Biochemist: Which surface of this bacterial TrpR-like protein does the nanobody cover?

The target: MVKIGKKEKNGELYKAILQLKDEQECYDFFQDLCTVSELRSMEQRFEVASLLDDGMIYNDILERTGASSATISRVNRSLSYGTGAYEKLFRRIKRKQDDEPV

The starting nanobody: EVQLLESGGGEVQPGGSLRLSCAASGFKFRLYSMSWYRQAPGKQREWVSVIRAGGKTRYAESVKGRFTISRDNAKNTLYLQMSSLRAEDTAVYYCVRESGFFSYLTGDSYAYWGQGTLVTVKP

Predicted structure:
């Protein structure tokens, strides 16, 4: 029988991340924290997320990134049905929207 | 090698129109977001518009409603249709291939810039 427990965050990690000062410090931290494979996977998932947000189709994202269709689909589910963190981040970073239809 | 060649600049009267083109080669054009930037004499470069690889567009507030960015992936060509031109639109216009999501922050390291085409709106 599979036990389903509540996922609790470890706030210490996130507090530490908020102390990082620049891109190089972030890269060094994640290199020490992660395996090479974990780091590359995270980098690829973020790239995929950004391209999905741009409206690129799966085949073009595959061609651009080398990510599998399974990876792209998984990232797309996080964009659509996750915490909303990607949407908040992309909105914050992007400039004002062009003339979108209502 | 990545090459971006702008054309279509020239002199125009206030209220006039111009269409800029940018011929792209050396990369898979359809997979990249493309932007226009401009630099007026004595001023810093400013972002004008972007068309993303997925087709979404955005515009600087100063040109919204007057300029239209578009692309033809079959011809590897980026366009900027400029209408209702004003004296403050006088600048060298640059075609830019975006390097990634944070292209506006990285500025130069991985972005590729054309040579520019001059647009002059007569007083």
């Amino acid at each position: 029988m599979v036990k389903i427990g509540k996922k609790e965050k470890n706030g210490e990690l996130y507090k530490a991340i908020l102390q990082l000062k620049d891109e190089q410090e972030c890269y060094d931290f994640f290199q020490d924290l992660c395996t090479v494979s974990e780091l590359r996977s995270m980098e690829q998932r973020f790239e995929v997320a950004s391209l999905l947000d741009d409206g690129m189709i799966y085949n073009d994202i595959l061609e651009r990134t080398g990510a599998s269709s399974a990876t792209i689909s998984r990232v797309n589910r996080s964009l659509s049905y996750g915490t909303g963190a990607y949407e908040k981040l992309f909105r914050r970073i992007k400039r004002k929207q062009d003339d979108e239809p209502v | 090698e990545v090459q971006l060649l702008e054309s279509g600049g020239g002199e125009v009267q206030p209220g006039g129109s111009l269409r800029l083109s940018c011929a792209a080669s050396g990369f898979k054009f359809r997979l990249y977001s493309m932007s226009w930037y401009r630099q007026a004499p004595g001023k810093q470069r400013e972002w004008v518009s972007v068309i993303r690889a997925g087709g979404k567009t955005r515009y600087a507030e100063s040109v919204k409603g007057r300029f239209t960015i578009s692309r033809d992936n079959a011809k590897n060509t980026l366009y900027l249709q400029m209408s209702s031109l004003r004296a403050e639109d006088t600048a060298v216009y640059y075609c830019v291939r975006e390097s990634g999501f944070f292209s506006y922050l990285t500025g130069d390291s991985y972005a590729y810039w054309g040579q520019g085409t001059l647009v002059t709106v007569k007083p």

Structural biologist: A mostly helical face. All structures and binding effects here are computed, not measured, and numbering is sequential along each chain. CDR1 meets target D60, E63 and R64; CDR2 lies around target D54; and CDR3 rests two phenylalanines on a hydrophobic patch around target F46 and I93.

Biochemist: Is the nanobody candidate R52H+R58H something I'd regret ordering?

Structural biologist: Probably; predicted binding gets worse. Histidine, shorter and mostly neutral, loses position 52's salt bridge to target D54, while position 58 trades target K94 and D98 for Q97. The nanobody shifts, and its F101 partly leaves the hydrophobic patch.

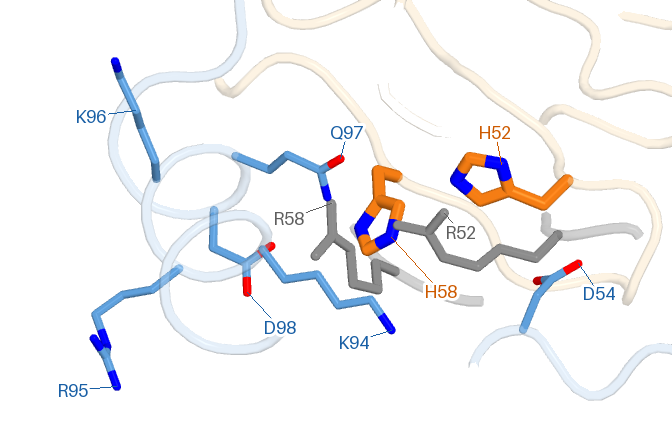
R52H+R58H with target D54, K94, Q97 and D98; old side chains are gray, new ones orange and target residues blue. The close-ups each come from a single predicted structure, whose polar contacts are dashed; only those that persist from model to model count as bonds in the text.

Biochemist: Say whether Y32R+R58L+Y59T raises predicted binding.

Structural biologist: It doesn't; modelled binding falls. Binder Y32 lay against target R64, where arginine brings two positive charges together. Binder L58 only grazes the helix that R58 leaned on. Either could contribute.

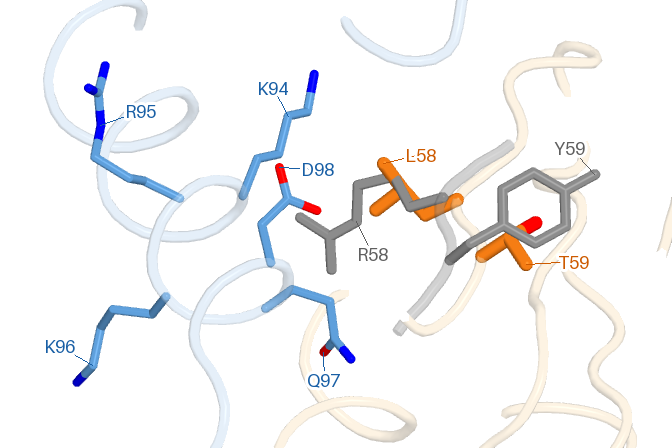
R58L+Y59T with target K94 through D98.

Biochemist: Does L31A+G55A sacrifice predicted binding strength?

Structural biologist: Yes, heavily, and no reliable complex emerges. Binder L31 nestles against target D60, E63 and R64, and alanine probably leaves that space unfilled, though replacing glycine could also strain CDR2.

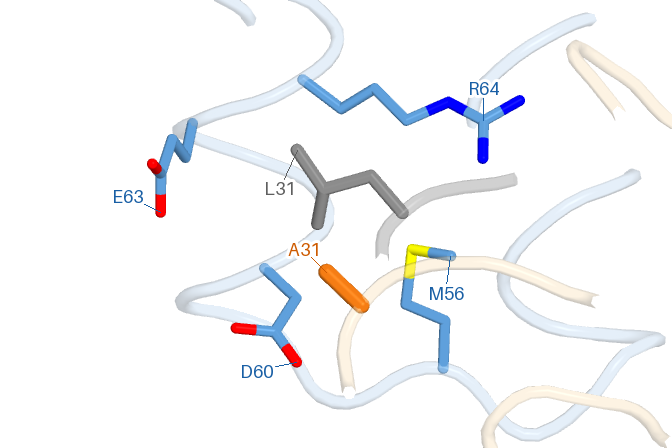
L31A with target M56, D60, E63 and R64.

Biochemist: Would I regret ordering G54D+R58E+F102R?

Structural biologist: Probably; predicted binding gets far worse, with no dependable placement. The new acids plausibly repel target D54 and D98, and a charge replaces the ring against target F46 and I93.

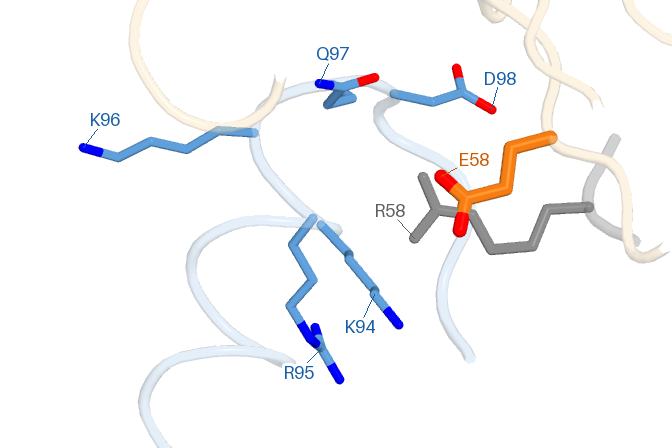
R58E with target K94 through D98.

Biochemist: Say whether L31E+G55R raises computed binding.

Structural biologist: It doesn't; the prediction drops sharply. The geometry is uncertain, but glutamate would replace leucine's packing with negative charge beside target D60 and E63.

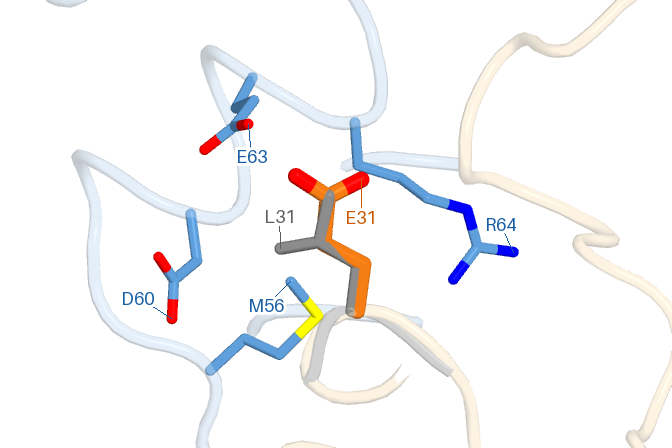
L31E laid onto the earlier pose, with target D60, E63 and R64.

Biochemist: Does L31Y+R58K sacrifice modelled strength?

Structural biologist: Yes, a great deal, leaving no trustworthy pose. Tyrosine may be too bulky for leucine's site, while lysine keeps arginine's charge but lacks its broad hydrogen-bonding tip. Their effects can't be separated.

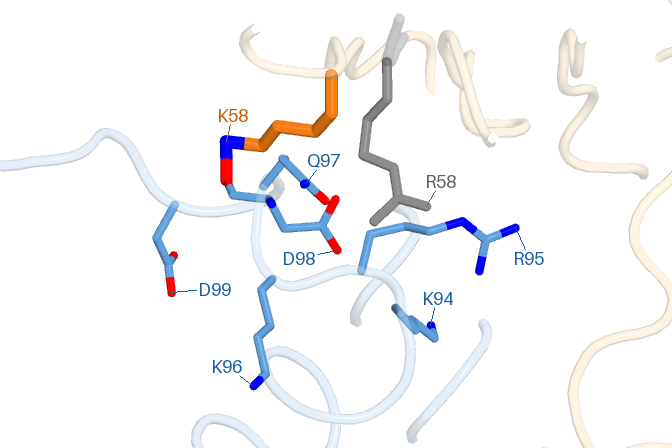
R58K with target K94 through D99.

Biochemist: Is F101L+S109D something I'd regret ordering?

Structural biologist: No, predicted binding improves, and this becomes the baseline. Leucine keeps phenylalanine's contacts with target F46, S50, F90 and I93 but drops K94. Binder position 109 has no lasting contact either way, so the contacts don't explain the gain.

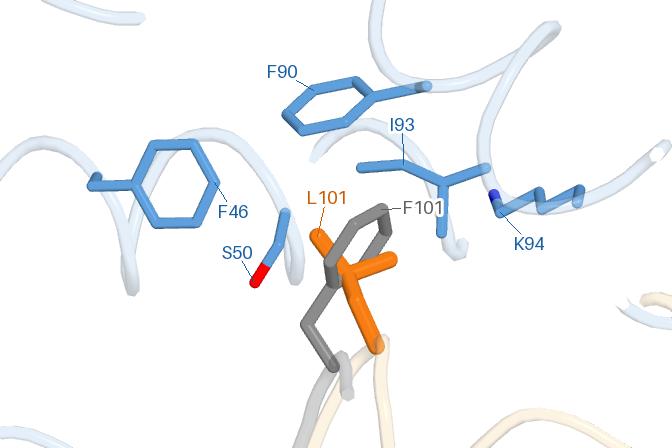
F101L with target F46, S50, F90, I93 and K94.

Biochemist: Say whether T57I+S99N raises predicted binding.

Structural biologist: It does, and both mutations join the baseline. Binder S99 only brushed target R64; asparagine gains a backbone hydrogen bond there, which may explain the improvement. Binder I57 stays off the interface, and binder R58 loses contact with target K94.

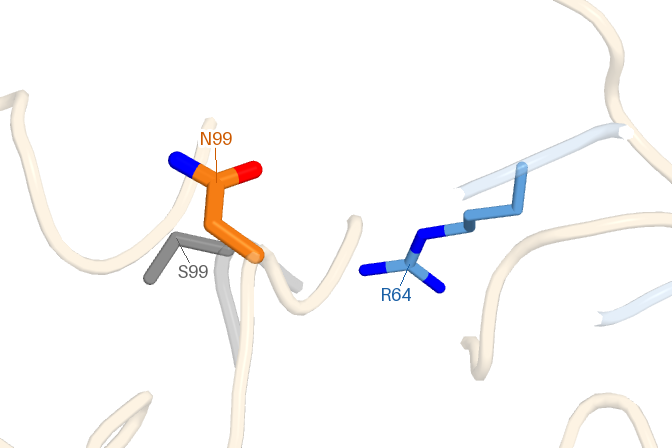
S99N with target R64.

Biochemist: Does F102R+L105A+G107P sacrifice computed strength?

Structural biologist: Yes, predicted binding weakens. Binder position 102 gives up packing against target I93 for a faint touch on E23, and binder N99 loses its bond to target R64.

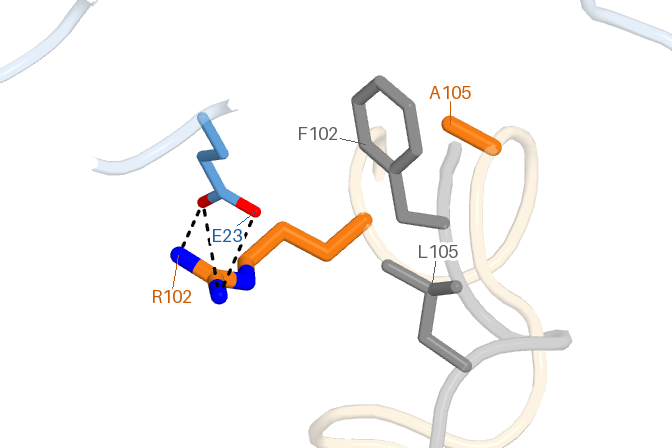
F102R+L105A with target E23, the old binder laid onto the new pose.

Biochemist: Would I regret ordering just F102R+L105A?

Structural biologist: Probably; predicted binding gets worse without the proline too. The arginine forms a salt bridge with target E23, but the nanobody shifts, losing contacts with target S50, R64 and D98.

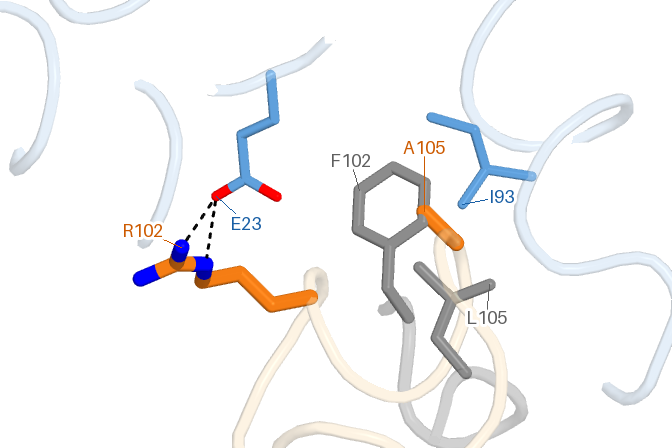
F102R+L105A with target E23 and I93.

Biochemist: Say whether F102R+T106S raises modelled binding.

Structural biologist: It doesn't; the prediction falls. Arginine again pairs with target E23 in a shifted pose. New packing by binder Y104 and L105 apparently can't offset contacts lost elsewhere, including the bond to target R64.

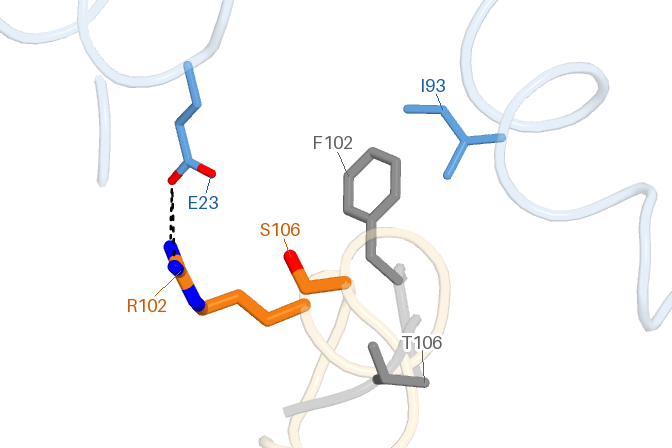
F102R+T106S with target E23 and I93.

Biochemist: Does A53F+R58H+Y110N sacrifice predicted strength?

Structural biologist: Yes. Phenylalanine extends alanine's contact from target M56 to D54, but binder R58's salt bridge to target D98 and binder Y110's hydrogen bond to target E23 disappear, probably outweighing that addition.

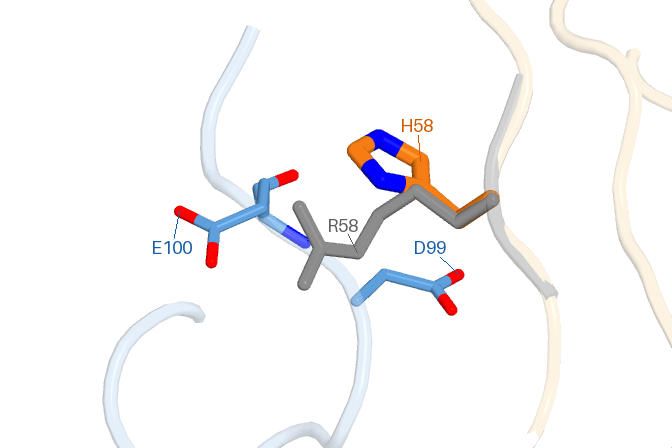
R58H with target D99 and E100, the old binder laid onto the new pose.

Biochemist: Is N99S+T106S something I'd regret ordering?

Structural biologist: Not really; predicted binding is about unchanged, and the baseline stays. Position 99's bond to target R64 goes, while binder R52 gains one to target Q97. Either that compensates or the asparagine matters little.

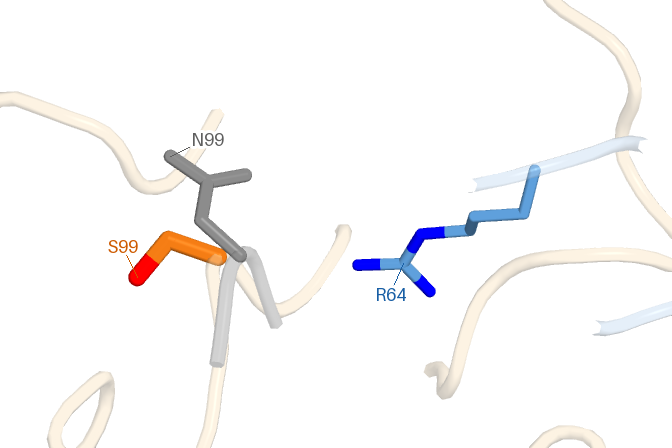
N99S with target R64.

Biochemist: Say whether E98L+F102R+L105A raises computed binding.

Structural biologist: It does, giving a new baseline. Binder E98 had hydrogen-bonded to target Q97. With leucine there, binder R102 takes up Q97 through a backbone hydrogen bond and forms a salt bridge with target E100. Binder Y104 and A105 gain backbone hydrogen bonds to target E23. Since F102R+L105A alone fares worse, E98L makes the difference in this combination, perhaps by freeing Q97.

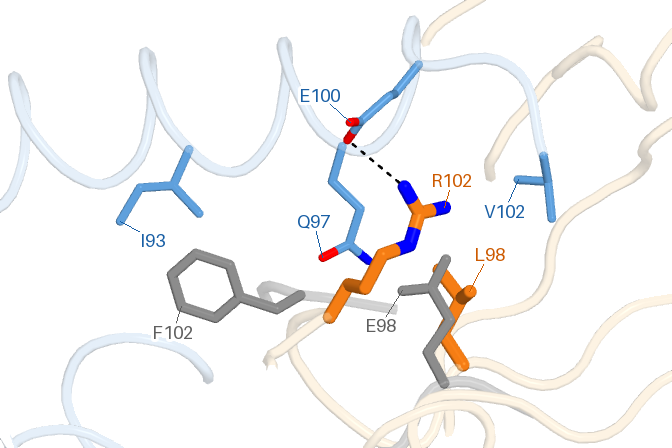
E98L+F102R with target I93, Q97, E100 and V102.

Biochemist: Does S33K+Y104L sacrifice modelled strength?

Structural biologist: Yes, severely. Leucine loses tyrosine's packing and backbone bond with target E23, and lysine merely skims target Q97. Framework residues Q44 and R45 also release the target's tail, P101 and V102.

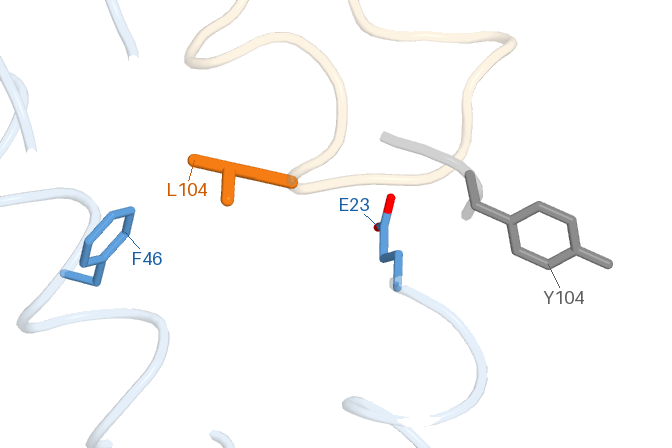
Y104L with target E23 and F46, the old binder laid onto the new pose.

Biochemist: Would I regret ordering L31G+G100L?

Structural biologist: Probably; predicted binding gets far worse. Glycine keeps the backbone bond to target R64 but none of leucine's packing, and binder R30 loses its salt bridge to target E63. Binder L100's new contacts with target E47 and L51 apparently don't compensate.

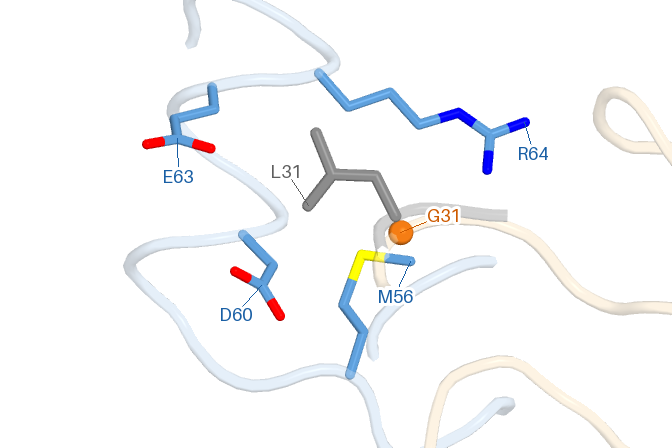
L31G with target M56, D60, E63 and R64.

Biochemist: Say whether N99S+R102F raises predicted binding.

Structural biologist: It doesn't; modelled binding drops steeply. Phenylalanine returns to target I93, abandoning Q97 and E100, and binder R58 loses a salt bridge to target D99. Serine keeps the bond to target R64 here, so losing arginine is the likelier cause.

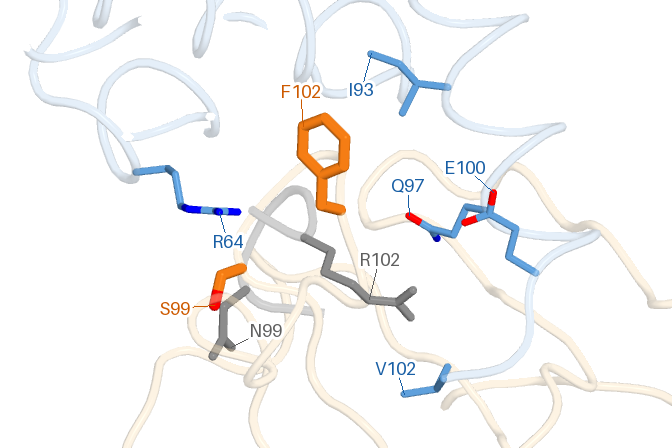
N99S+R102F with target R64, I93, Q97 and E100.

Biochemist: Does K28N+R30N sacrifice computed strength?

Structural biologist: Yes, greatly, and the placement becomes uncertain. Binder K28 pairs with target E63, and binder R30 with both D60 and E63. Neutral asparagines can't make those salt bridges, which probably explains the loss.

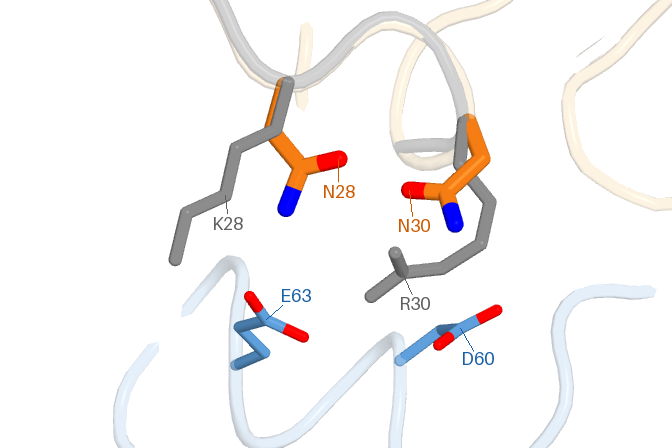
K28N+R30N laid onto the earlier pose, with target D60 and E63.

Biochemist: Is L31N+K56S something I'd regret ordering?

Structural biologist: Probably; predicted binding is much worse, with no credible pose. Polar asparagine likely packs less well than leucine, and serine may be too short to keep lysine's hydrogen bond to the backbone of target D53.

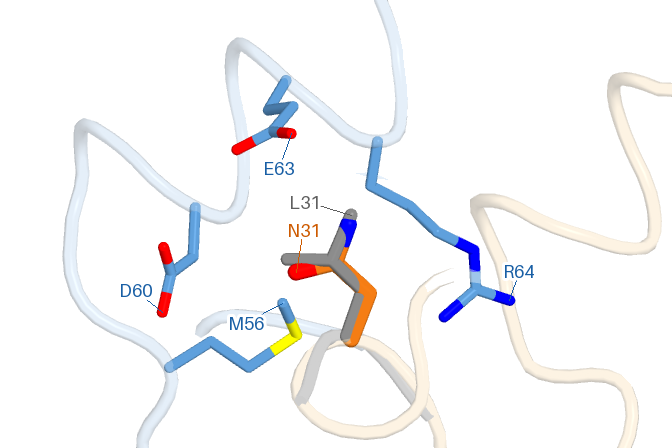
L31N laid onto the earlier pose, with target D60, E63 and R64.

Biochemist: Which design comes out best?

Structural biologist: The baseline carrying T57I+E98L+S99N+F101L+F102R+L105A+S109D. Its predicted binding is far better than the starting nanobody's, with a confidently modelled interface.

Its sequence: EVQLLESGGGEVQPGGSLRLSCAASGFKFRLYSMSWYRQAPGKQREWVSVIRAGGKIRYAESVKGRFTISRDNAKNTLYLQMSSLRAEDTAVYYCVRLNGLRSYATGDDYAYWGQGTLVTVKP

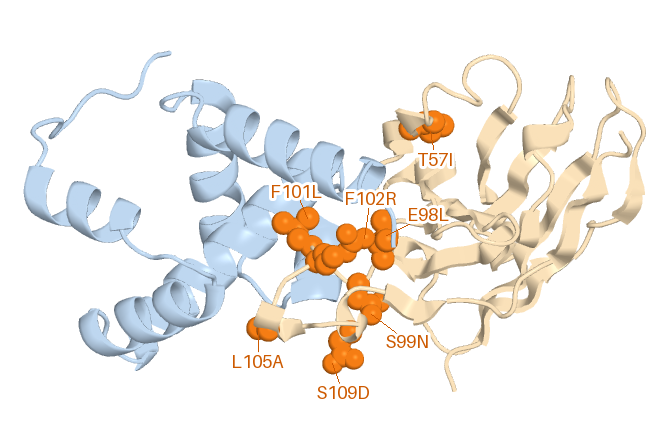
The final complex, target pale blue and binder pale orange, with side chains that differ from the start as orange spheres.

Biochemist: So what does this target want from a binder?

Structural biologist: The predictions favor positive side chains at binder positions 28 and 30, facing target D60 and E63, with leucine at 31 beside them. In CDR2, they favor long, basic R52, K56 and R58 against target D53, D54, D98 and D99. In CDR3, they favor hydrophobic L101 on target F46 and I93, R102 reaching target Q97 and E100 when accompanied by binder L98, and Y104 with A105 at target E23.

They disfavor smaller, polar or aromatic replacements at binder position 31, stripping those positive charges, adding one beside target R64, and F102R without E98L. Because the mutations come in groups, most single-position preferences remain inferences.